Designing a minibinder against a Ty1/copia-type reverse transcriptase domain protein

The target is a reverse transcriptase Ty1/copia-type domain-containing protein from Pentapetalae.

Target sequence: MVEEGMCGKHRQPKIRRWDILSQLHREFAMTDLRHLSFFLGISVTTLPGGLFLSQEKYALDIISCARMDQCNPVATPVDFNTKLSATAGPKVQDPTLYRSLAGALQYLTFTRPDISYAVQQICLFMHNPREPHLHALKRIIRYIRGTAHLGLHLHRSSSHSLMAYTDADWGGCPDTR

Starting binder: MFDQSTDIPHPAGITRVRVSRLSPDESLIEITSFFPDGTAMVNELYPRADGSLDADVYMLEDARPN

A model of the two together, with the target as the first chain:
Amino acid sequence: MVEEGMCGKHRQPKIRRWDILSQLHREFAMTDLRHLSFFLGISVTTLPGGLFLSQEKYALDIISCARMDQCNPVATPVDFNTKLSATAGPKVQDPTLYRSLAGALQYLTFTRPDISYAVQQICLFMHNPREPHLHALKRIIRYIRGTAHLGLHLHRSSSHSLMAYTDADWGGCPDTR
Amino acid sequence: MFDQSTDIPHPAGITRVRVSRLSPDESLIEITSFFPDGTAMVNELYPRADGSLDADVYMLEDARPN
Repeated sequence: MVEEGMCGKHRQPKIRRWDILSQLHREFAMTDLRHLSFFLGISVTTLPGGLFLSQEKYALDIISCARMDQCNPVATPVDFNTKLSATAGPKVQDPTLYRSLAGALQYLTFTRPDISYAVQQICLFMHNPREPHLHALKRIIRYIRGTAHLGLHLHRSSSHSLMAYTDADWGGCPDTR
Repeated sequence: MFDQSTDIPHPAGITRVRVSRLSPDESLIEITSFFPDGTAMVNELYPRADGSLDADVYMLEDARPN
């Protein structure tokens, strides 16, 4: 349970996320930790003046797990002004798959802050997901299908200050209705 | 040691990227997305000199970019 009103002190329970990483550590305790790094699929590419952080392989794995390799892409991950109802629509047939995909999408936000809002919205319903929630989750995957190569650019300016940007131009703009 | 932040503004809010050298062998890349409802999603990456990586993601219930 996340407590309200305390900036920087409130977290969703880490036990689910940390338990997953701890389980992987136990399975690979006798091996190089680079297997854990590979599981998350974070690539660091050196570019002139900076670094490019991306997770294309991980994104493609999510698409494959959802069986959406042949889906039609969409241009935006979410309708920013639409709120999902906790109680509308039938329950999903496979809530374990929903939770697995939602969790995987959370780790994709490491290099894809453009989907963070969309992912946050579908994660609110991980406990008891319904079909409209799954449709919203699948929309995120359709967006990723068309943008799997994007990531986060980090570089230093001539004044040695940190600069960052993404190539994604979407962030929940209301005018896209 | 290096410890700097910058903000990426976008229509859904602000994403803050912080890069910090924690020790000669470990760094932090912290990515915080602040949402209009006052919540935030935090992604923490801890790259290490040996090539290993730890990661965590969590939510803040009451977080503003200032």

Every structure and every effect described here comes from a computational prediction of the interface, not from measurement.

What does M41->Y/E44->L/M59->V do to the starting binder, our first incumbent?

Result: It is computed to be strongly unfavorable. On binder strands 4 and 5, M41 lies against target T109 and Q120, and M59 also meets Q120, while E44 only grazes the target. A rigid ring and a short branch may replace flexible methionines poorly, but the candidate has no reliable pose to confirm this.

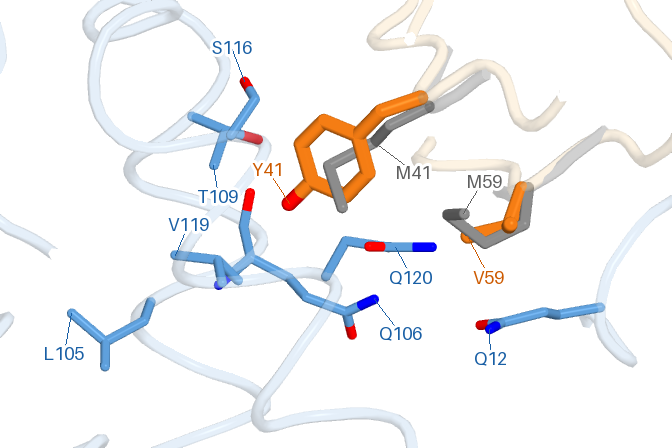
M41->Y/M59->V is overlaid on the incumbent's pose, with old side chains gray, new ones orange and target residues, including T109 and Q120, blue. Only one of the repeated predictions is pictured each time, with dashes for its possible hydrogen bonds; the discussion ignores those that don't recur across predictions.

How does Q4->L/G51->W/Y58->D fare?

Result: This set is computed to be highly unfavorable, and placement becomes uncertain. Binder Q4, on strand 1, hydrogen-bonds to the backbone of target L162, which a leucine side chain cannot do. G51 and Y58 have no stable target partners, though replacing them could disturb binder strand 5.

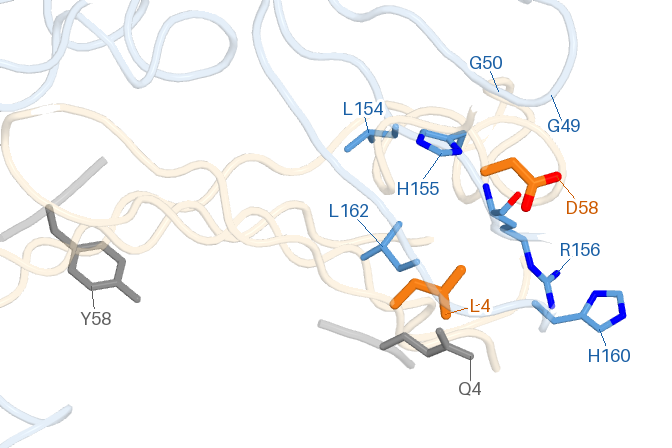
Q4->L/Y58->D is overlaid on the incumbent's pose, with target R156, H160 and L162.

What follows from F2->Q/I8->V/P36->W?

Result: The effect is computed to be very unfavorable, leaving no dependable pose. Binder loop residue F2 rests on target R156, and I8 on target A164 and Y165, while P36 has no lasting contact. Reduced nonpolar surface at the first two positions is one possible cause.

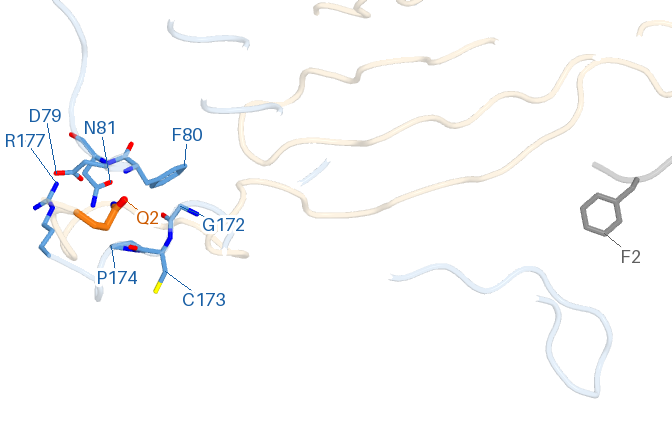
F2->Q is superimposed on the incumbent's pose, with target F80, C173 and P174.

Does V17->A/A55->K help or hurt?

Result: The pair is computed to be strongly unfavorable, and the binder cannot be placed with confidence. Its V17, on strand 2, touches target A164, and its A55, on strand 5, touches target F110. Alanine may leave a gap, while lysine would bring charge into a nonpolar patch.

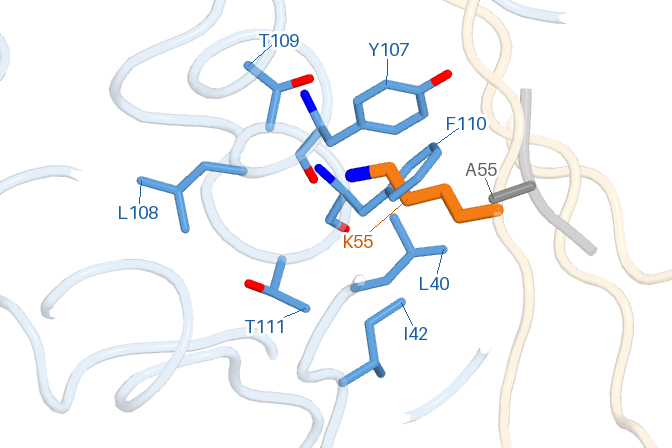
A55->K is laid onto the incumbent's pose beside target I42, Y107 and F110.

What about a larger residue at position 17, in V17->M/E61->Q?

Result: This too is computed to be strongly unfavorable, with no trustworthy pose. Binder loop residue E61 has no steady partner here, so suspicion falls on position 17. That site may need valine's size and shape, although neither replacement is tested alone.

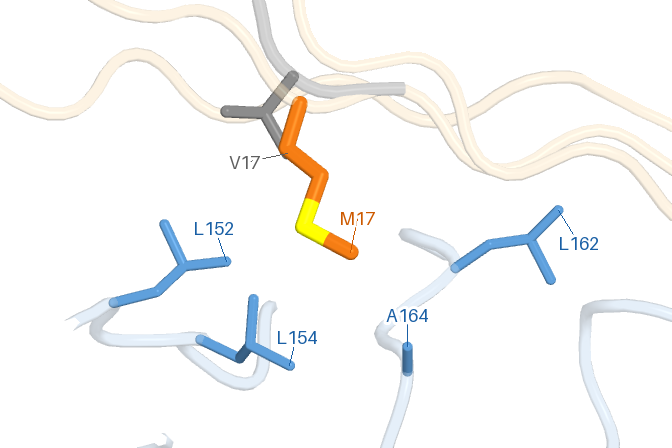
V17->M is shown with target L152, L154, L162 and A164.

How does the binder respond to Q4->V/A55->E/D56->P?

Result: The combination is computed to be severely unfavorable, and no clear pose emerges. Valine cannot make Q4's side-chain hydrogen bond, glutamate would put charge beside target F110, and proline removes a backbone hydrogen-bond donor from binder strand 5. Any of these could contribute.

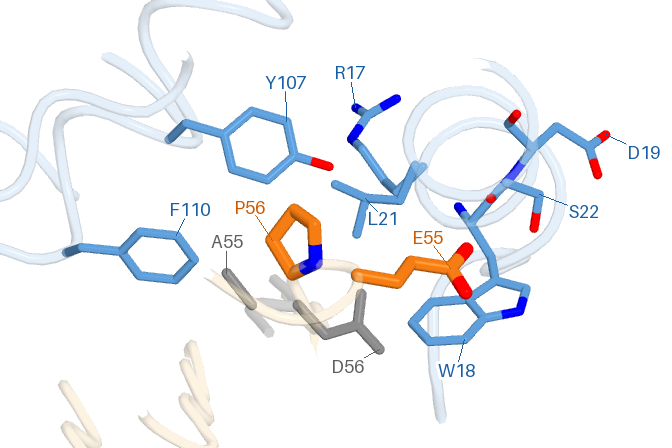
A55->E/D56->P is overlaid on the incumbent's pose near target R17, Y107 and F110.

Where does F2->Y/L45->Y/E61->T lead?

Result: It is computed to be unfavorable. The pose shifts, and binder Y2 loses the contact F2 makes with target R156. On strand 4, L45 touches target I42 and F110, but tyrosine keeps only F110. Binder L53 also leaves target S37, suggesting that the larger ring fits this patch poorly.

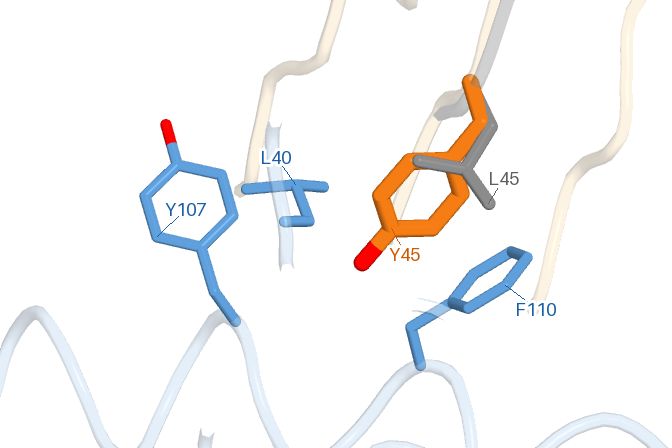
L45->Y appears with target L40, Y107 and F110, the incumbent laid onto the new pose.

What is the effect of S52->P/V57->R, both on binder strand 5?

Result: The candidate is computed to be very unfavorable and has no reliable placement. Binder V57 lightly brushes target Q106, Y107 and F110, where a long, charged arginine may not fit. S52 has no stable contact, but proline could distort its strand.

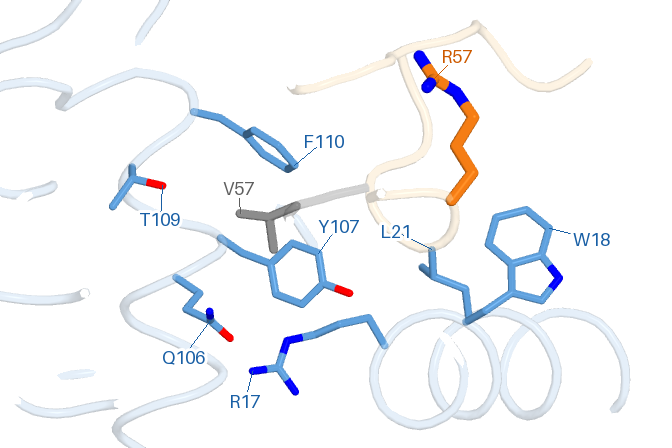
V57->R is superimposed on the incumbent's pose near target Q106, Y107 and F110.

How does I31->M/P47->Y/L53->I compare?

Result: It is computed to be favorable and becomes the incumbent. On binder strand 4, Y47 reaches target V44, whereas proline has no steady partner. I53 retains target S37 and I42, and M31, on strand 3, keeps target F110 while trading L152 for P113. Binder S33 loses its hydrogen bond to target S116. The added aromatic packing may outweigh that loss, but no substitution is isolated.

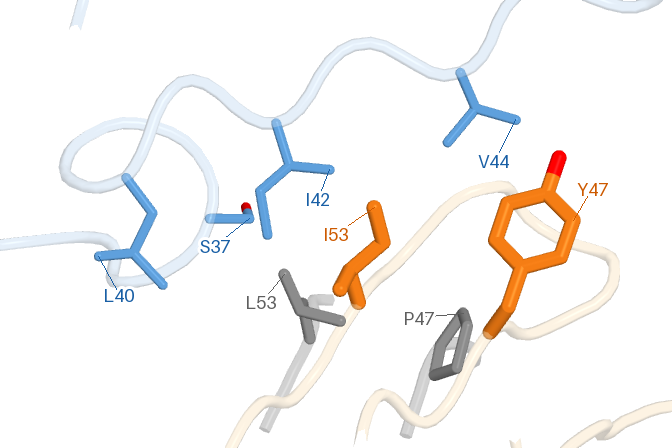
P47->Y/L53->I is shown with target S37, I42 and V44.

What does P11->S/D54->N do to this new incumbent?

Result: The change is computed to be unfavorable. Binder loop residue P11 nestles against target F80 and W170, whereas serine only skims target D169, and the pose moves. Position 54 has no stable contact either way, so the loss of proline's packing against aromatic rings seems the likelier cause.

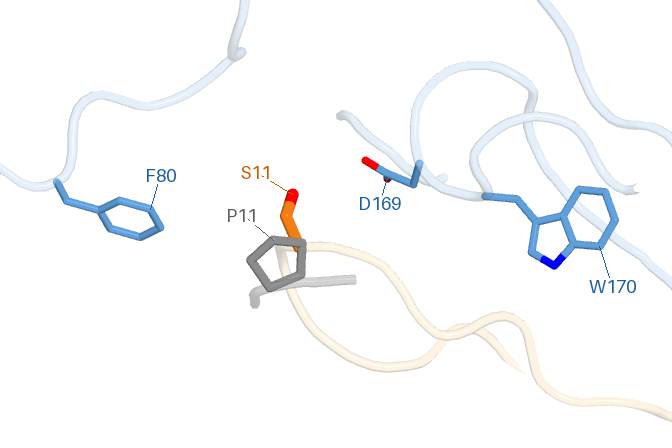
P11->S is shown with target F80, D169 and W170.

What happens with T6->L/V17->M/V57->L?

Result: These are computed to be strongly unfavorable together, and the binder adopts a different pose. Its T6 lies along target L162, M163 and A164; leucine keeps only L162 and, like binder M17, meets target F28. Position 57 keeps target Q106 but loses Y107 and F110. The larger side chains may not fit the original arrangement.

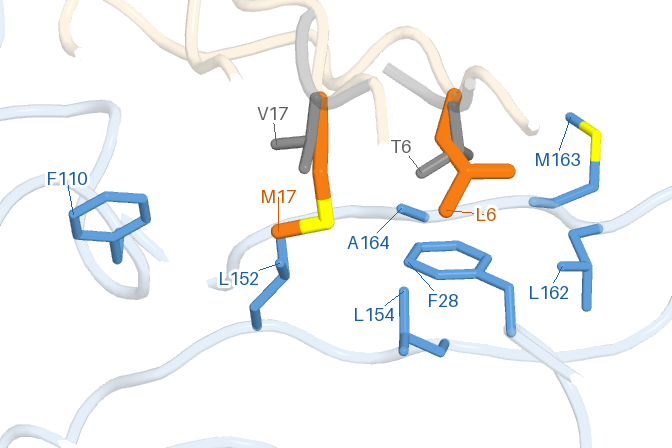
T6->L/V17->M appears with target F28, L162 and A164, the incumbent laid onto the new pose.

Does M31->I/N43->L help or hurt?

Result: The pair is computed to be favorable and is carried forward. On binder strand 4, N43 hydrogen-bonds to target T109; leucine gives that up and sits against target I42 and F110, plausibly a better match for this nonpolar patch. The restored I31 keeps F110 but releases target P113, which binder I8 picks up as the pose shifts. Either substitution could contribute to the gain.

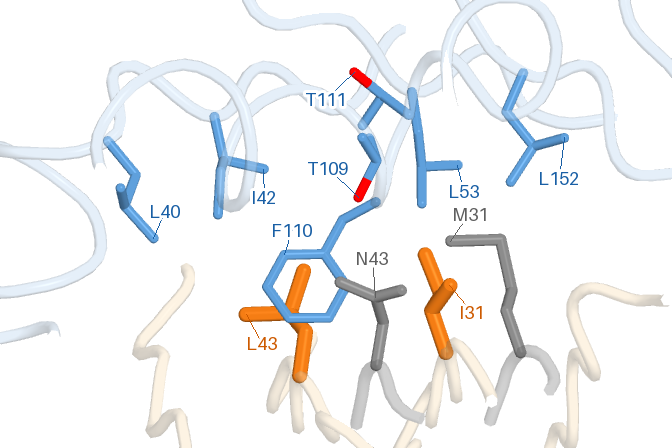
M31->I/N43->L is shown with target I42, T109 and F110.

What comes of Q4->N/I29->L/D56->N?

Result: Though conservative, the set is computed to be highly unfavorable. Binder Q4 now hydrogen-bonds to the backbones of target H160 and L162, and asparagine makes neither bond, perhaps because it is one carbon shorter. Position 29 keeps target L53 and L154, and position 56 stays marginal. In the shifted pose, binder F34 and F35 lose their hold on target Q120.

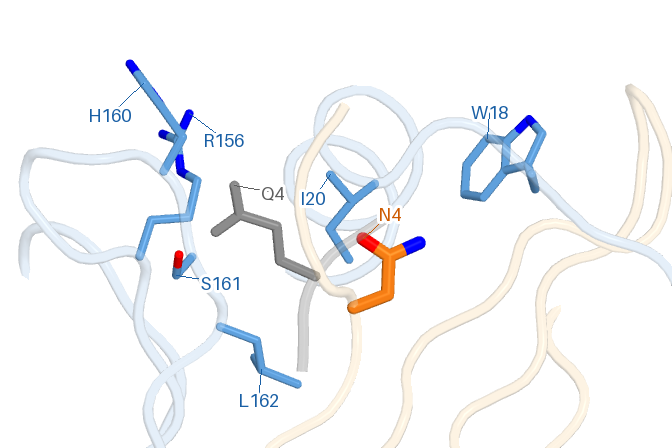
Q4->N is shown with target H160, S161 and L162.

How does M41->K/E61->T fare?

Result: It is computed to be about neutral, so the incumbent stays. Binder K41 preserves methionine's packing with target Y107 and F110, presumably through its long carbon chain, and hydrogen-bonds to target Q106. Threonine forfeits E61's contact with target K14 and salt bridge to target R16. The pose shifts, and gains and losses may cancel.

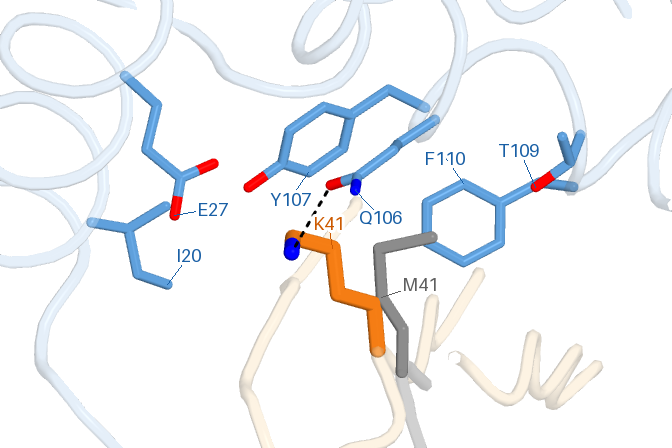
M41->K is shown with target Q106, Y107 and F110.

What about Q4->M/H10->Y/L45->E?

Result: This candidate is computed to be severely unfavorable, with no dependable pose. Methionine cannot reproduce Q4's hydrogen bonds, and glutamate would place charge where binder L45 meets the nonpolar target residues I42 and L53. The effect of replacing H10, a loop residue against target S116, is unclear.

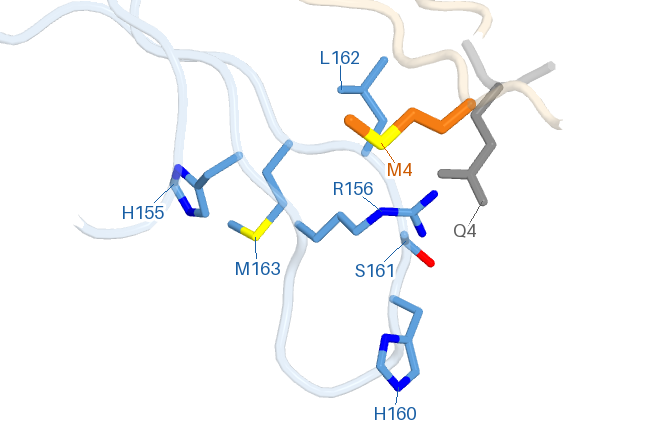
Q4->M is overlaid on the incumbent's pose near target H160, S161 and L162.

What do three loop tryptophans, H10->W/A12->W/E61->W, bring?

Result: They are computed to be unfavorable. All find partners on the target: W10 meets S116 and Y117, W12 meets Y117, and W61 meets K14 and W18. However, the salt bridge to target R16 disappears, as does binder F34's backbone hydrogen bond to target Q120. Extra packing apparently does not repay these losses.

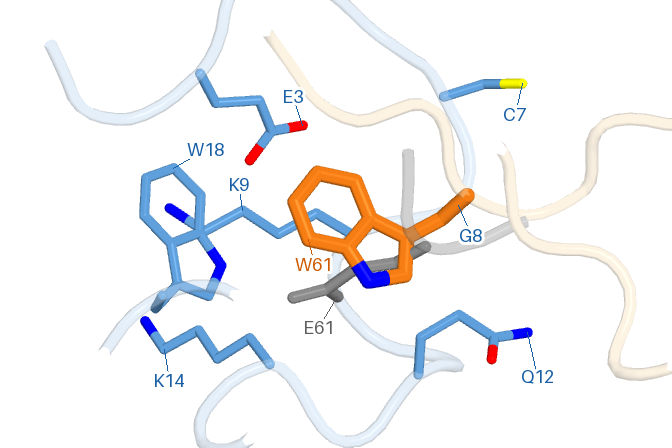
E61->W is shown with target Q12, K14 and W18.

What is the effect of F34->E/F35->D on binder strand 3?

Result: The pair is computed to be unfavorable. The pose moves, position 34 loses its backbone bond to target Q120, and D35 only grazes that glutamine, against which F35 rests. A small, charged side chain probably cannot replace the ring's broad surface.

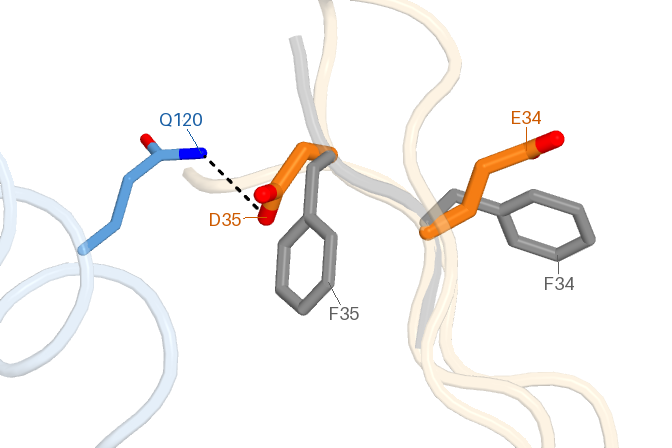
F34->E/F35->D appears with target Q120, the incumbent laid onto the new pose.

Where does S5->I/H10->L/L45->M lead?

Result: The outcome is computed to be strongly unfavorable. Binder M45 retains target I42 and L53, position 10 moves from target S116 to P113, and position 5 loses a faint touch on target L162. Binder Q4 also loses its bond to L162, and T6 its contact with target M163, suggesting that strand 1 is pulled out of place.

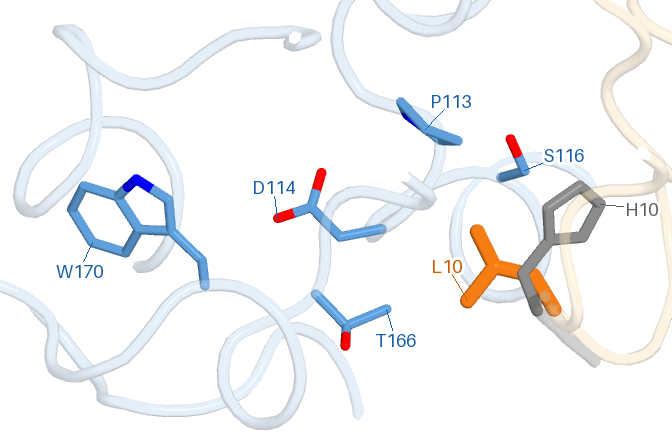
H10->L is shown with target P113, S116 and W170.

The best design overall is the incumbent produced by M31->I/N43->L. It differs from the start by N43->L/P47->Y/L53->I, a combination computed to be strongly favorable, and its interface is predicted with confidence.

Final binder: MFDQSTDIPHPAGITRVRVSRLSPDESLIEITSFFPDGTAMVLELYYRADGSIDADVYMLEDARPN

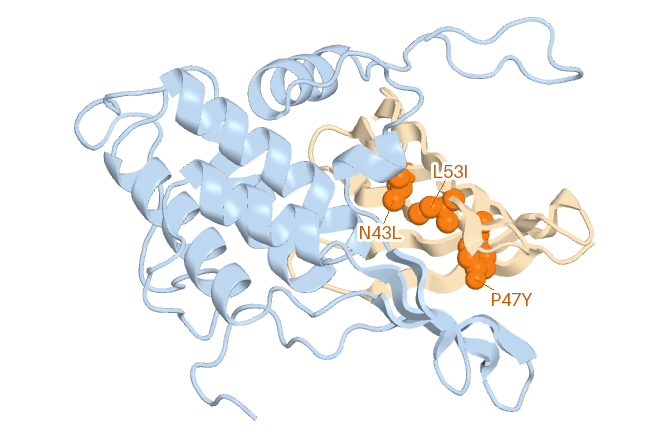
The final complex has the target in pale blue and the binder in pale orange, with the side chains of N43->L/P47->Y/L53->I as orange spheres.

The predictions favor a binder whose strands present a largely nonpolar face. Binder I31, L43, L45, I53 and V57 cover the patch around target I42 and F110, and aromatic Y47 extends that cover to target V44 and L51. Compact V17, V19 and I29 meet the target's leucines at 53, 154 and 162. Binder position 41 appears to accept either methionine or lysine, both long and flexible.

Around this face, the predictions favor glutamine at binder position 4 to reach the backbone of target H160 and L162, with T6 and I8 packing alongside. They also favor keeping binder P11 in its loop and F34 and F35 beside target Q120, while E61's salt bridge seems more negotiable. The changes to avoid, inferred from grouped substitutions, are replacing Q4, resizing V17, putting proline into strand 5, crowding the loops with tryptophan, and adding charge at binder positions 34, 35, 45, 55 or 57.